Interviewer: The target is a heme-binding protein from Pseudomonas: MNELLRQQPTITLRLAMQALQAALEKAEEEQVRISLVVVDPSGLPIHSAHMDRAPRPSQDIALNKALTAVGFGIATQGWQARLEKCSEGVRQGLPLQRNMALFGGGAPFLHEGQVIGAIGVSGASEAVDGHCAEAAVERVSTLLGH

The starting antibody Fv, numbered sequentially along each chain, is: VH: QVQLQESGPGLVKPSETLSLTCTVSGFQDNYPGNHWVRQAPGKGLEWLGVILLFNETAYNTPFTSRLTISVDTSKNQFSLKLSSVTAADTAVYYCAREYESVMAHWGQGTLVTVSS VL: EIVLTQSPDFQSVTPKEKVTITCRASQSVGDLLHWYQQKPDQSPKLLIKHASTLVSGIPSRFSGSGSGTDFTLTINSLEAEDAATYYCQQVLGSSETFGQGTKLEIK

Folding the sequences together gives this model.
């Protein structure tokens, strides 16, 4: 019965490796050192990298960005504007929740309206982390025939 | 693919409540914002408001006392109610849904005329 | 409220020319500015997100630039099908706003 089970398209390790490589290439172009994590739809890390000399806290922050992006299905950069539209309780309380990173560098992978995974990037400025995540999203979109 | 369609009465009398529904089809399991935008004849686009996850709403300032946006997740619908309408509320009303945090998916629009 | 002022309001243009439309915000919106195209009797269509990112499926003759308060939409070689009204939109504030629109017509 469809009401008891659902189908969940999920990024494979093979696709996650391609996504992470695109973000690494962008980081090299930007001359920054980052940490990157790709998670599946349940938030399980399936591929990660930590560039030499990337800041140590970046590993946990990259994971939190990936978890936030996969959980809400929106890029973490979008939370700046979204929080302005929330009640004060949500605006103050949501950033305090476990594994929340409500600033740029996280991006979901979407296929036919479904979240199939996400990437988190940390180690540079918020904007540059975001550009690296966007490079991964573009690679996934291209490889899926979009 | 995500598709949106507005529905509701095309004619509303002054002082009554304008009520529209947007039906969303196509699968999407992220938490997009759902927006209403209107366009008076010959005029530009005017943002009315958004409903977000947890039923958080934000309304454009002139509309805060008259506007209600709500969602019915069981029907994949979200709705607009605008009370105490006048002829100035005559417009094409669009529903729009976010994709990647931007209003990428729009309905076709429905003309609502406020007239006696 | 963040006011967006577009320039020009109207422009009559020849095919293959370069067209530039500006949008100025009354206060900084960072890169939280989007561009839309609307043809007569159609819904708005997203062209550029986050000031400069071209949306998938939009022709590469469209580009966007700017940040903060001053933004530009450029059409590098205008085609007849580009006759439309163009809107900028800011999404930073608790109220989102659109510019007043720029109508392009083909000579």
């Amino acid at each position: 019965m469809n009401e008891l089970l659902r189908q969940q398209p999920t990024i494979t390790l093979r696709l996650a490796m391609q996504a992470l490589q695109a973000a690494l290439e962008k980081a090299e172009e930007e001359q920054v050192r980052i940490s990157l994590v790709v998670v599946d739809p349940s938030g399980l890390p399936i591929h990660s990298a930590h560039m030499d000399r990337a800041p140590r806290p970046s590993q946990d922050i990259a994971l939190n960005k990936a978890l936030t992006a996969v959980g809400f299905g929106i890029a973490t950069q979008g939370w700046q504007a979204r929080l302005e539209k929330c009640s004060e309780g949500v605006r103050q309380g949501l950033p305090l929740q476990r594994n929340m990173a409500l600033f740029g560098g996280g991006a979901p992978f979407l296929h036919e309206g479904q979240v199939i995974g996400a990437i988190g990037v940390s180690g540079a400025s918020e904007a540059v982390d975001g550009h690296c995540a966007e490079a991964a999203v573009e690679r996934v979109s291209t490889l899926l025939g979009h | 693919q995500v598709q949106l369609q507005e529905s509701g009465p095309g004619l509303v009398k002054p002082s009554e409540t304008l009520s529209l529904t947007c039906t969303v089809s196509g699968f999407q399991d992220n938490y997009p914002g759902n927006h209403w935008v209107r366009q008076a004849p010959g005029k530009g686009l005017e943002w009315l408001g958004v409903i977000l996850l947890f039923n958080e709403t934000a309304y454009n300032t002139p509309f805060t006392s008259r506007l209600t946006i709500s969602v019915d997740t069981s029907k994949n619908q979200f709705s607009l109610k605008l009370s105490s309408v006048t002829a100035a509320d005559t417009a094409v009303y669009y529903c729009a849904r976010e994709y990647e945090s931007v209003m990428a998916h729009w309905g076709q629009g429905t003309l609502v005329t406020v007239s006696s | 409220e963040i006011v967006l002022t577009q320039s020009p309001d109207f422009q009559s243009v020849t095919p293959k020319e370069k067209v530039t439309i500006t949008c100025r915000a009354s206060q900084s919106v960072g890169d939280l500015l989007h561009w839309y195209q609307q043809k007569p009797d159609q819904s708005p269509k997203l062209l550029i997100k986050h000031a400069s990112t071209l949306v998938s499926g939009i022709p590469s003759r469209f580009s966007g630039s700017g940040s903060g308060t001053d933004f530009t939409l450029t059409i590098n070689s205008l085609e007849a099908e580009d006759a439309a009204t163009y809107y900028c939109q800011q999404v930073l504030g608790s109220s989102e706003t659109f510019g007043q629109g720029t109508k392009l017509e083909i000579k």

Designer: Every structure and binding effect we discuss is predicted by computation, not measured.

Interviewer: What does VH N30G do?

Designer: Predicted affinity rises, and this mutant becomes the reference. In CDR-H1, Asn30 lies against target Gly73 and hydrogen-bonds to its backbone. Glycine gives that up, but neighbouring VH Asp29 gains contact with target Val115, so a more flexible loop may settle better.

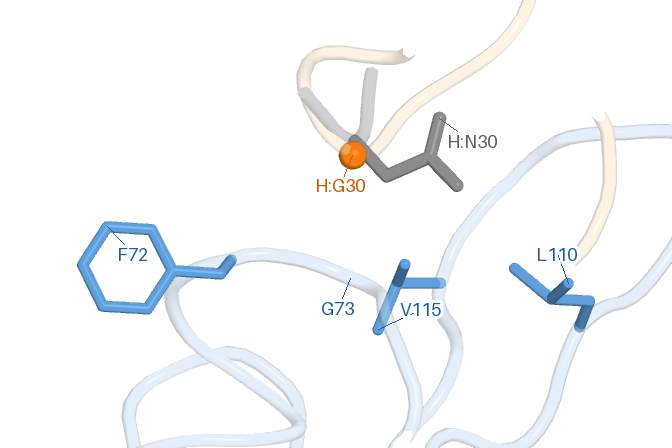
VH N30G near target Phe72, Gly73 and Val115, with the old side chain gray, the new residue orange and the target blue. These views use one predicted model apiece and draw its polar contacts as dashes; only those that persist from model to model count as bonds in the text.

Interviewer: And next door, VH D29L?

Designer: That is a predicted loss. Asp29 hydrogen-bonds to the backbone of target Gly113 and Val115 and rests against Gln114 and Val115. Leucine, whose side chain cannot hydrogen-bond, keeps no stable contact, and VL Leu92 also loses target Gln80.

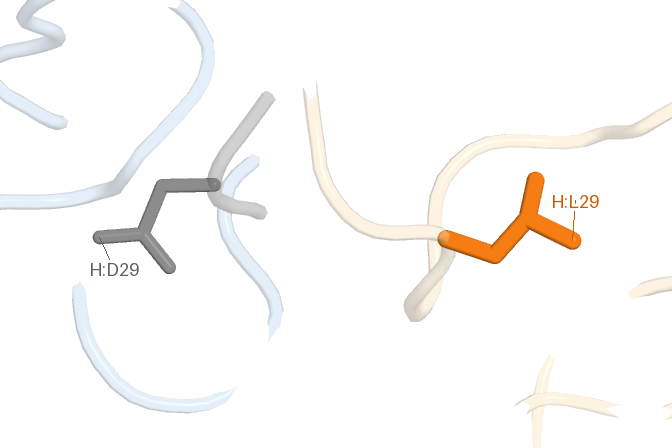
VH D29L, with the old binder laid onto the new pose.

Interviewer: How about VH L53W with VH Y99H?

Designer: Predicted binding is essentially unchanged, so the reference stays. In CDR-H2, tryptophan meets target Phe72 as leucine does, gaining no partners for its bulk. In CDR-H3, histidine only grazes target Leu110, which tyrosine leans on.

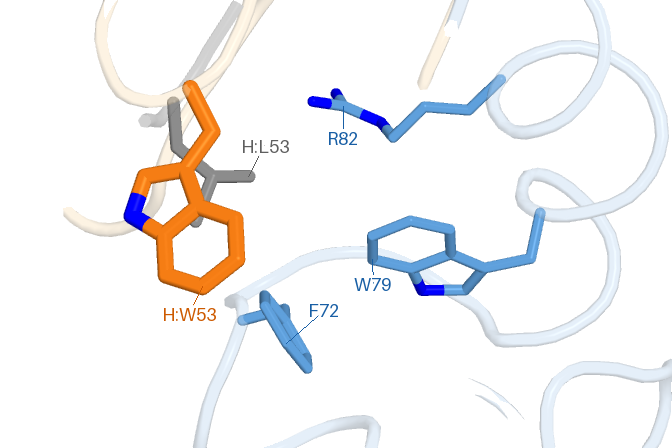
VH L53W beside target Phe72, Trp79 and Arg82.

Interviewer: What happens with VH E98K?

Designer: Predicted affinity falls sharply. Glu98 in CDR-H3 forms a salt bridge with target Arg82, and lysine would put two positive charges together. Repulsion is only an inference, because the mutant cannot be placed reliably on the target.

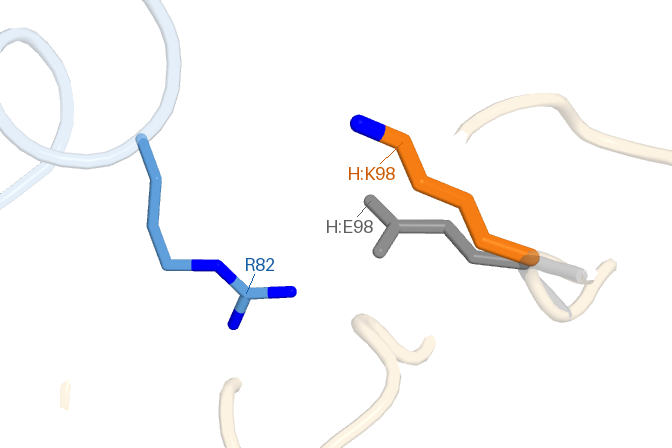
VH E98K laid onto the earlier design's pose, with target Arg82.

Interviewer: Suppose VH A58L and VH Y99W come together.

Designer: The pair is predicted to be very damaging. Ala58 in CDR-H2 sits against target Lys85, and VH Tyr99 against target Leu110. Either larger side chain might crowd its site, but there is no dependable model of this complex, and I cannot separate the swaps.

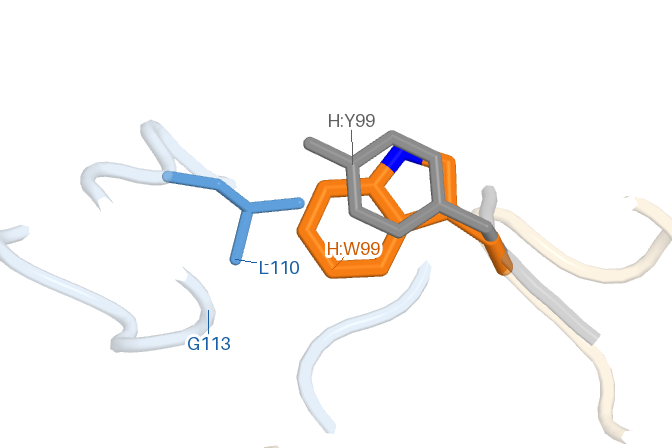
VH Y99W with target Leu110 and Gly113.

Interviewer: What about VL S94A?

Designer: It is predicted to be tolerated, without displacing the reference. Serine and alanine both just brush target Glu84 and Lys85 from CDR-L3, so the hydroxyl seems to contribute little.

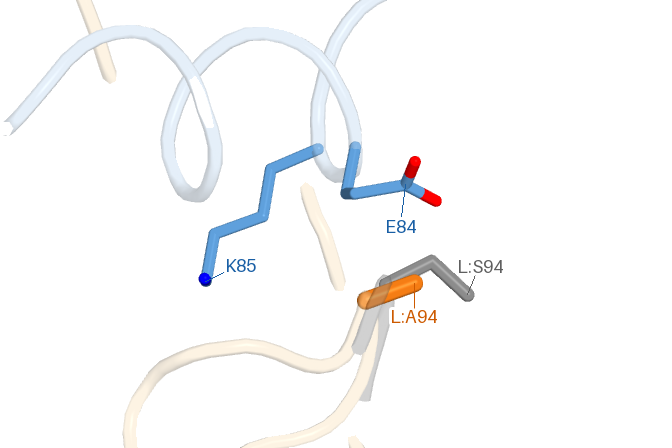
VL S94A near target Glu84 and Lys85.

Interviewer: How does VH D29V fare?

Designer: Predicted binding is reduced. Like leucine, valine loses aspartate's hold on target Gly113 through Val115. VH Pro32 picks up target Ile74, but VH Phe27 loses target Gln114 and VL Leu92 loses target Gln80. Both hydrophobic swaps suggest that aspartate's polar contact helps anchor the loop.

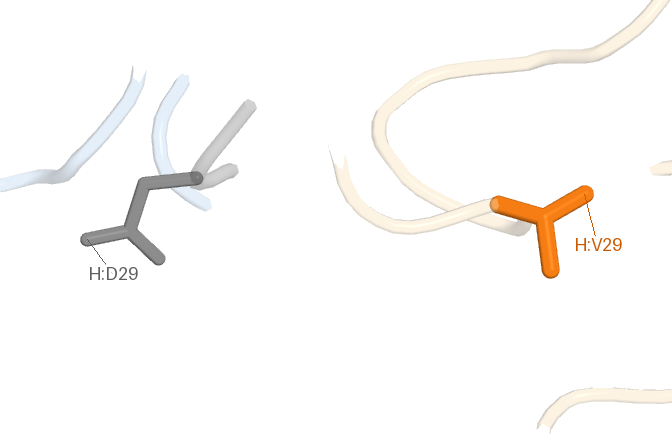
VH D29V, with the old binder superimposed on the new pose.

Interviewer: And VH E100W?

Designer: Predicted affinity stays about level, so the reference keeps glutamate. In CDR-H3, Glu100 hardly reaches target Leu110, whereas tryptophan covers target Ala75, Ala107, Glu134 and Val137. VH Ser101 also gains a hydrogen bond to the backbone of target Ala75, VL Leu32 meets target Gln80, and VL Lys49 forms a salt bridge with target Glu134. The contacts don't explain why no gain follows.

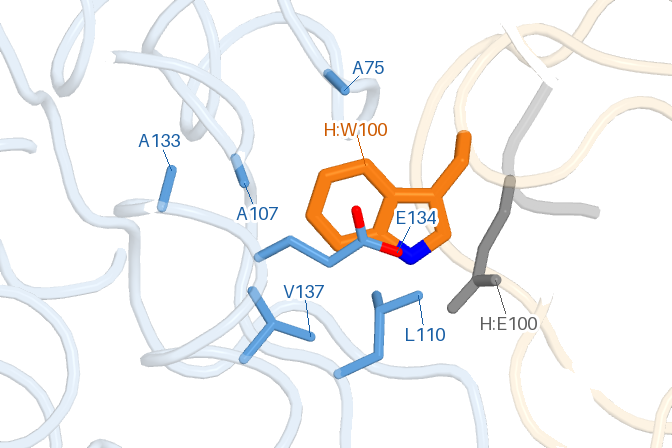
VH E100W among target Ala75, Ala107, Leu110, Glu134 and Val137.

Interviewer: What comes of VH L53F plus VL L32Y?

Designer: A predicted gain, and both swaps enter the reference. VH Phe53 keeps leucine's contact with target Phe72 and adds Trp79, Arg82, Cys86, Val90 and Leu94, a largely hydrophobic patch that suits a phenyl ring. In CDR-L1, Leu32 only skims target Gln80 and Ala81. Tyrosine lies against both and hydrogen-bonds to target Gln80 and the backbone of Gln77. Either swap, or both, could be responsible.

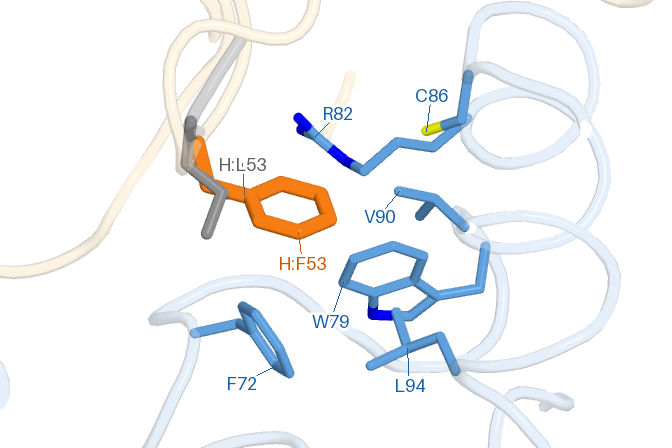
VH L53F among target Phe72, Trp79, Arg82, Cys86, Val90 and Leu94.

Interviewer: Take VH E56R with VL Y32P.

Designer: Predicted binding is greatly reduced. Glu56 in CDR-H2 hydrogen-bonds to the backbone and side chain of target Ser87, while arginine retains only the contact with target Val90. Proline at VL 32 loses tyrosine's contacts and may distort the loop. VH Trp47 gains target Lys85, but VH Leu52 loses target Arg82. Both swaps remove hydrogen bonds, and neither can be blamed alone.

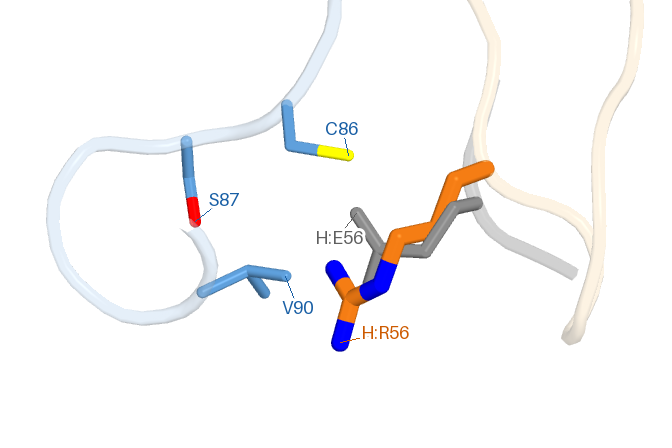
VH E56R beside target Cys86, Ser87 and Val90.

Interviewer: What does VH Y99L do?

Designer: It is predicted to be neutral, and tyrosine stays. Leucine gives up most of the contact with target Leu110, which suggests that this contact matters little.

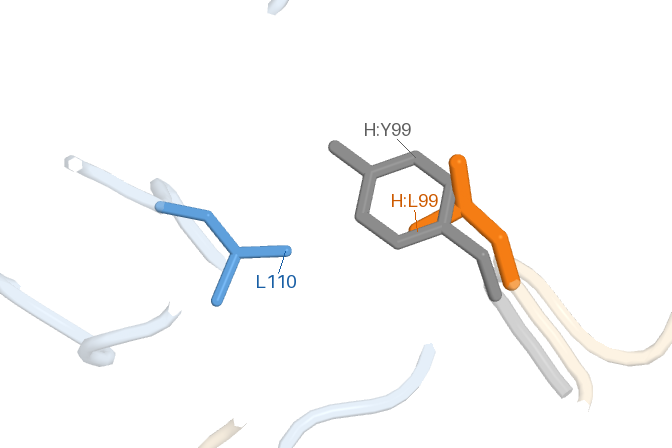
VH Y99L with target Leu110.

Interviewer: And VL G93S?

Designer: Predicted affinity hardly moves, so glycine remains. This CDR-L3 position hydrogen-bonds to target Lys85 through its own backbone, which serine does too.

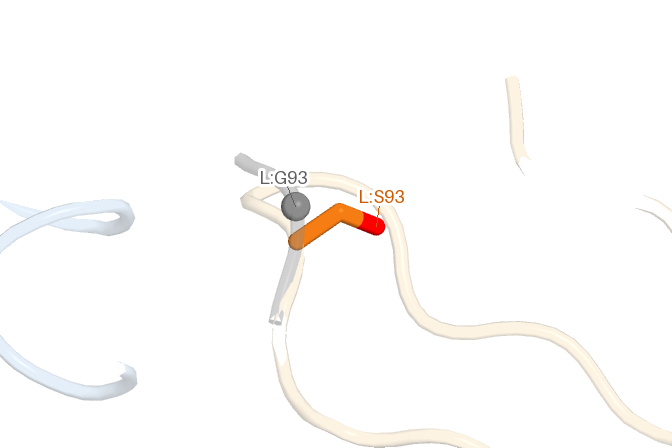
A close-up of VL G93S.

Interviewer: What about VH E100W on the current reference?

Designer: Here it is predicted to be advantageous, and it is carried forward. Glutamate only grazes target Val137, while tryptophan spreads its broad ring over target Ala75, Ala107, Ala133, Glu134 and Val137. VH Ser101 gains hydrogen bonds to target Arg82 and the backbone of Gln77, and VH Pro32 meets target Ile74. In exchange, VH Tyr99 leaves target Leu110, VH Glu56 loses its bond to the target Ser87 side chain, and VL Tyr32 loses its bond to target Gln77. The swap is neutral without VH Phe53 and VL Tyr32, so its benefit appears to depend on one or both.

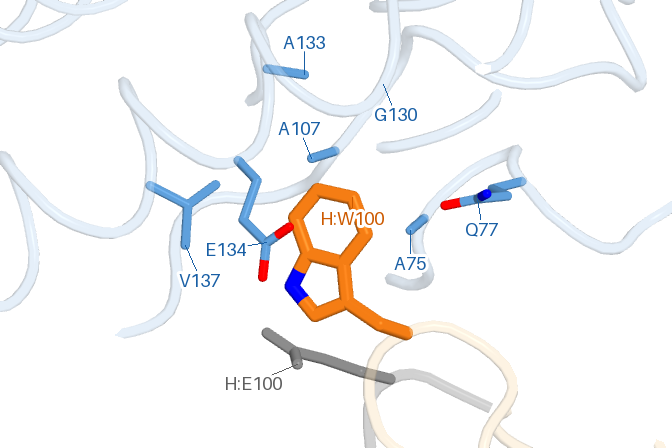
VH E100W among target Ala75, Gln77, Ala107, Ala133, Glu134 and Val137.

Interviewer: How do VH F27N and VH Y31M fare together?

Designer: They are predicted to be tolerated, leaving the reference as it is. In CDR-H1, Asn27 trades phenylalanine's contact with target Gln114 for a faint touch on Glu112 and Gly113. VH Met31 preserves both tyrosine's packing against target Phe72 and the hydrogen bond between their backbones, so a ring seems unnecessary there.

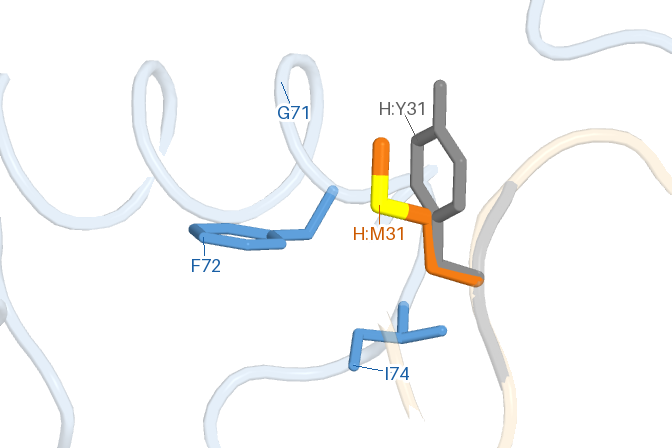
VH Y31M near target Gly71, Phe72 and Ile74.

Interviewer: What follows from VL E96K?

Designer: A large predicted loss. Glu96 in CDR-L3 lies against target Lys85 and forms a salt bridge with it. The mutant yields no trustworthy arrangement of the complex, plausibly because lysine turns that attraction into repulsion.

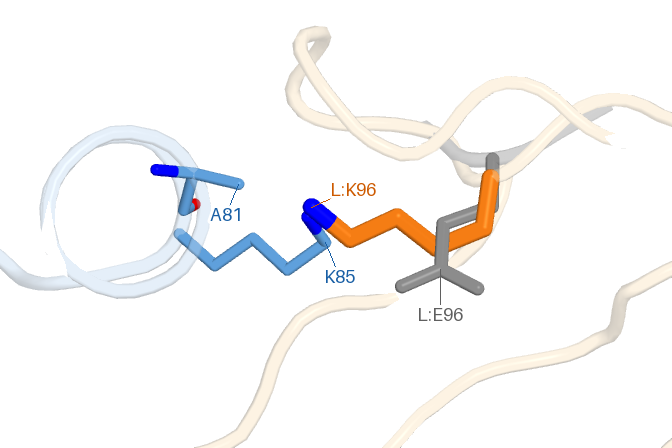
VL E96K laid onto the earlier design's pose, with target Ala81 and Lys85.

Interviewer: And VH W100H with VL G93Y?

Designer: Predicted affinity falls steeply. The smaller histidine touches target Ala75 and Pro108, abandoning the rest of tryptophan's patch. VL Tyr93 keeps the backbone bond to target Lys85, though its bulk may shift the fit. VH Phe53 loses target Phe72 and Leu94, and VH Pro32 loses target Ile74, despite new contacts from VH Phe27, Tyr31 and Val50. The share of each swap is unresolved.

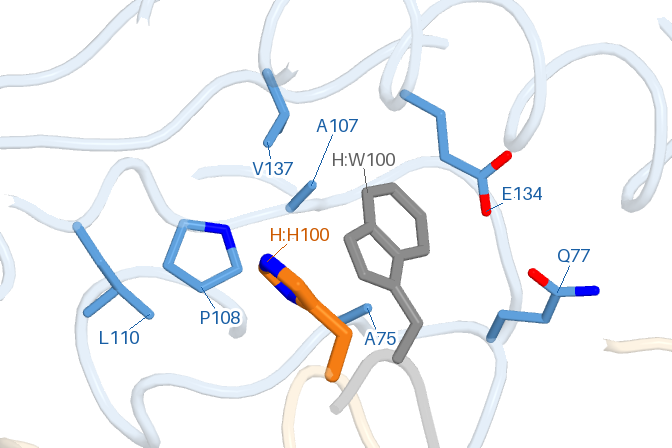
VH W100H near target Ala75, Ala107, Pro108, Glu134 and Val137.

Interviewer: Which design ranks highest overall?

Designer: The one carrying VH N30G, L53F and E100W with VL L32Y. Its predicted binding is greatly improved over the start, and its interface is modelled with confidence.

Its sequence is: VH: QVQLQESGPGLVKPSETLSLTCTVSGFQDGYPGNHWVRQAPGKGLEWLGVILFFNETAYNTPFTSRLTISVDTSKNQFSLKLSSVTAADTAVYYCAREYWSVMAHWGQGTLVTVSS VL: EIVLTQSPDFQSVTPKEKVTITCRASQSVGDYLHWYQQKPDQSPKLLIKHASTLVSGIPSRFSGSGSGTDFTLTINSLEAEDAATYYCQQVLGSSETFGQGTKLEIK

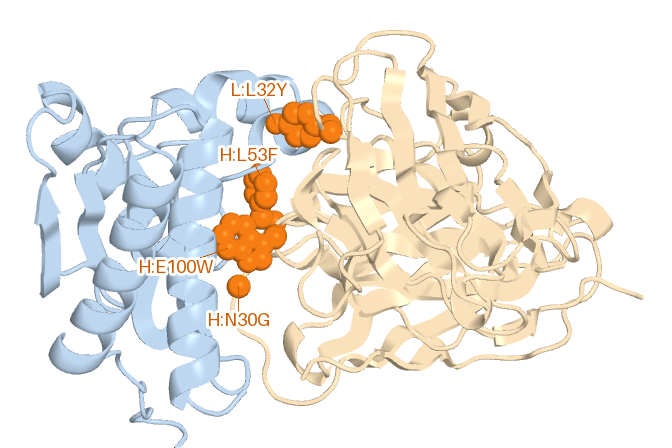
The final complex, with the target pale blue, the binder pale orange and side chains that differ from the start as orange spheres.

Interviewer: What does this target want from a binder?

Designer: The predictions favor acidic partners for target Arg82 and Lys85, supplied by VH Glu98 and VL Glu96. They favor VH Asp29 against the target backbone at Gly113 and Val115, with glycine at VH 30. They also favor a set of aromatics: VH Phe53 in the hydrophobic patch around target Phe72 and Trp79, VL Tyr32 over target Gln80 and Ala81, and, in their company, VH Trp100 against target Ala107 and Val137. VH 27, 31 and 99 and VL 93 and 94 accept some variation.

The clearest things to avoid are lysine at either of those glutamates and hydrophobic replacements for VH Asp29. On the less certain evidence of paired swaps, the predictions also favor keeping VH Glu56 beside target Ser87, small residues at VH 58 and VL 93, and proline out of VL 32.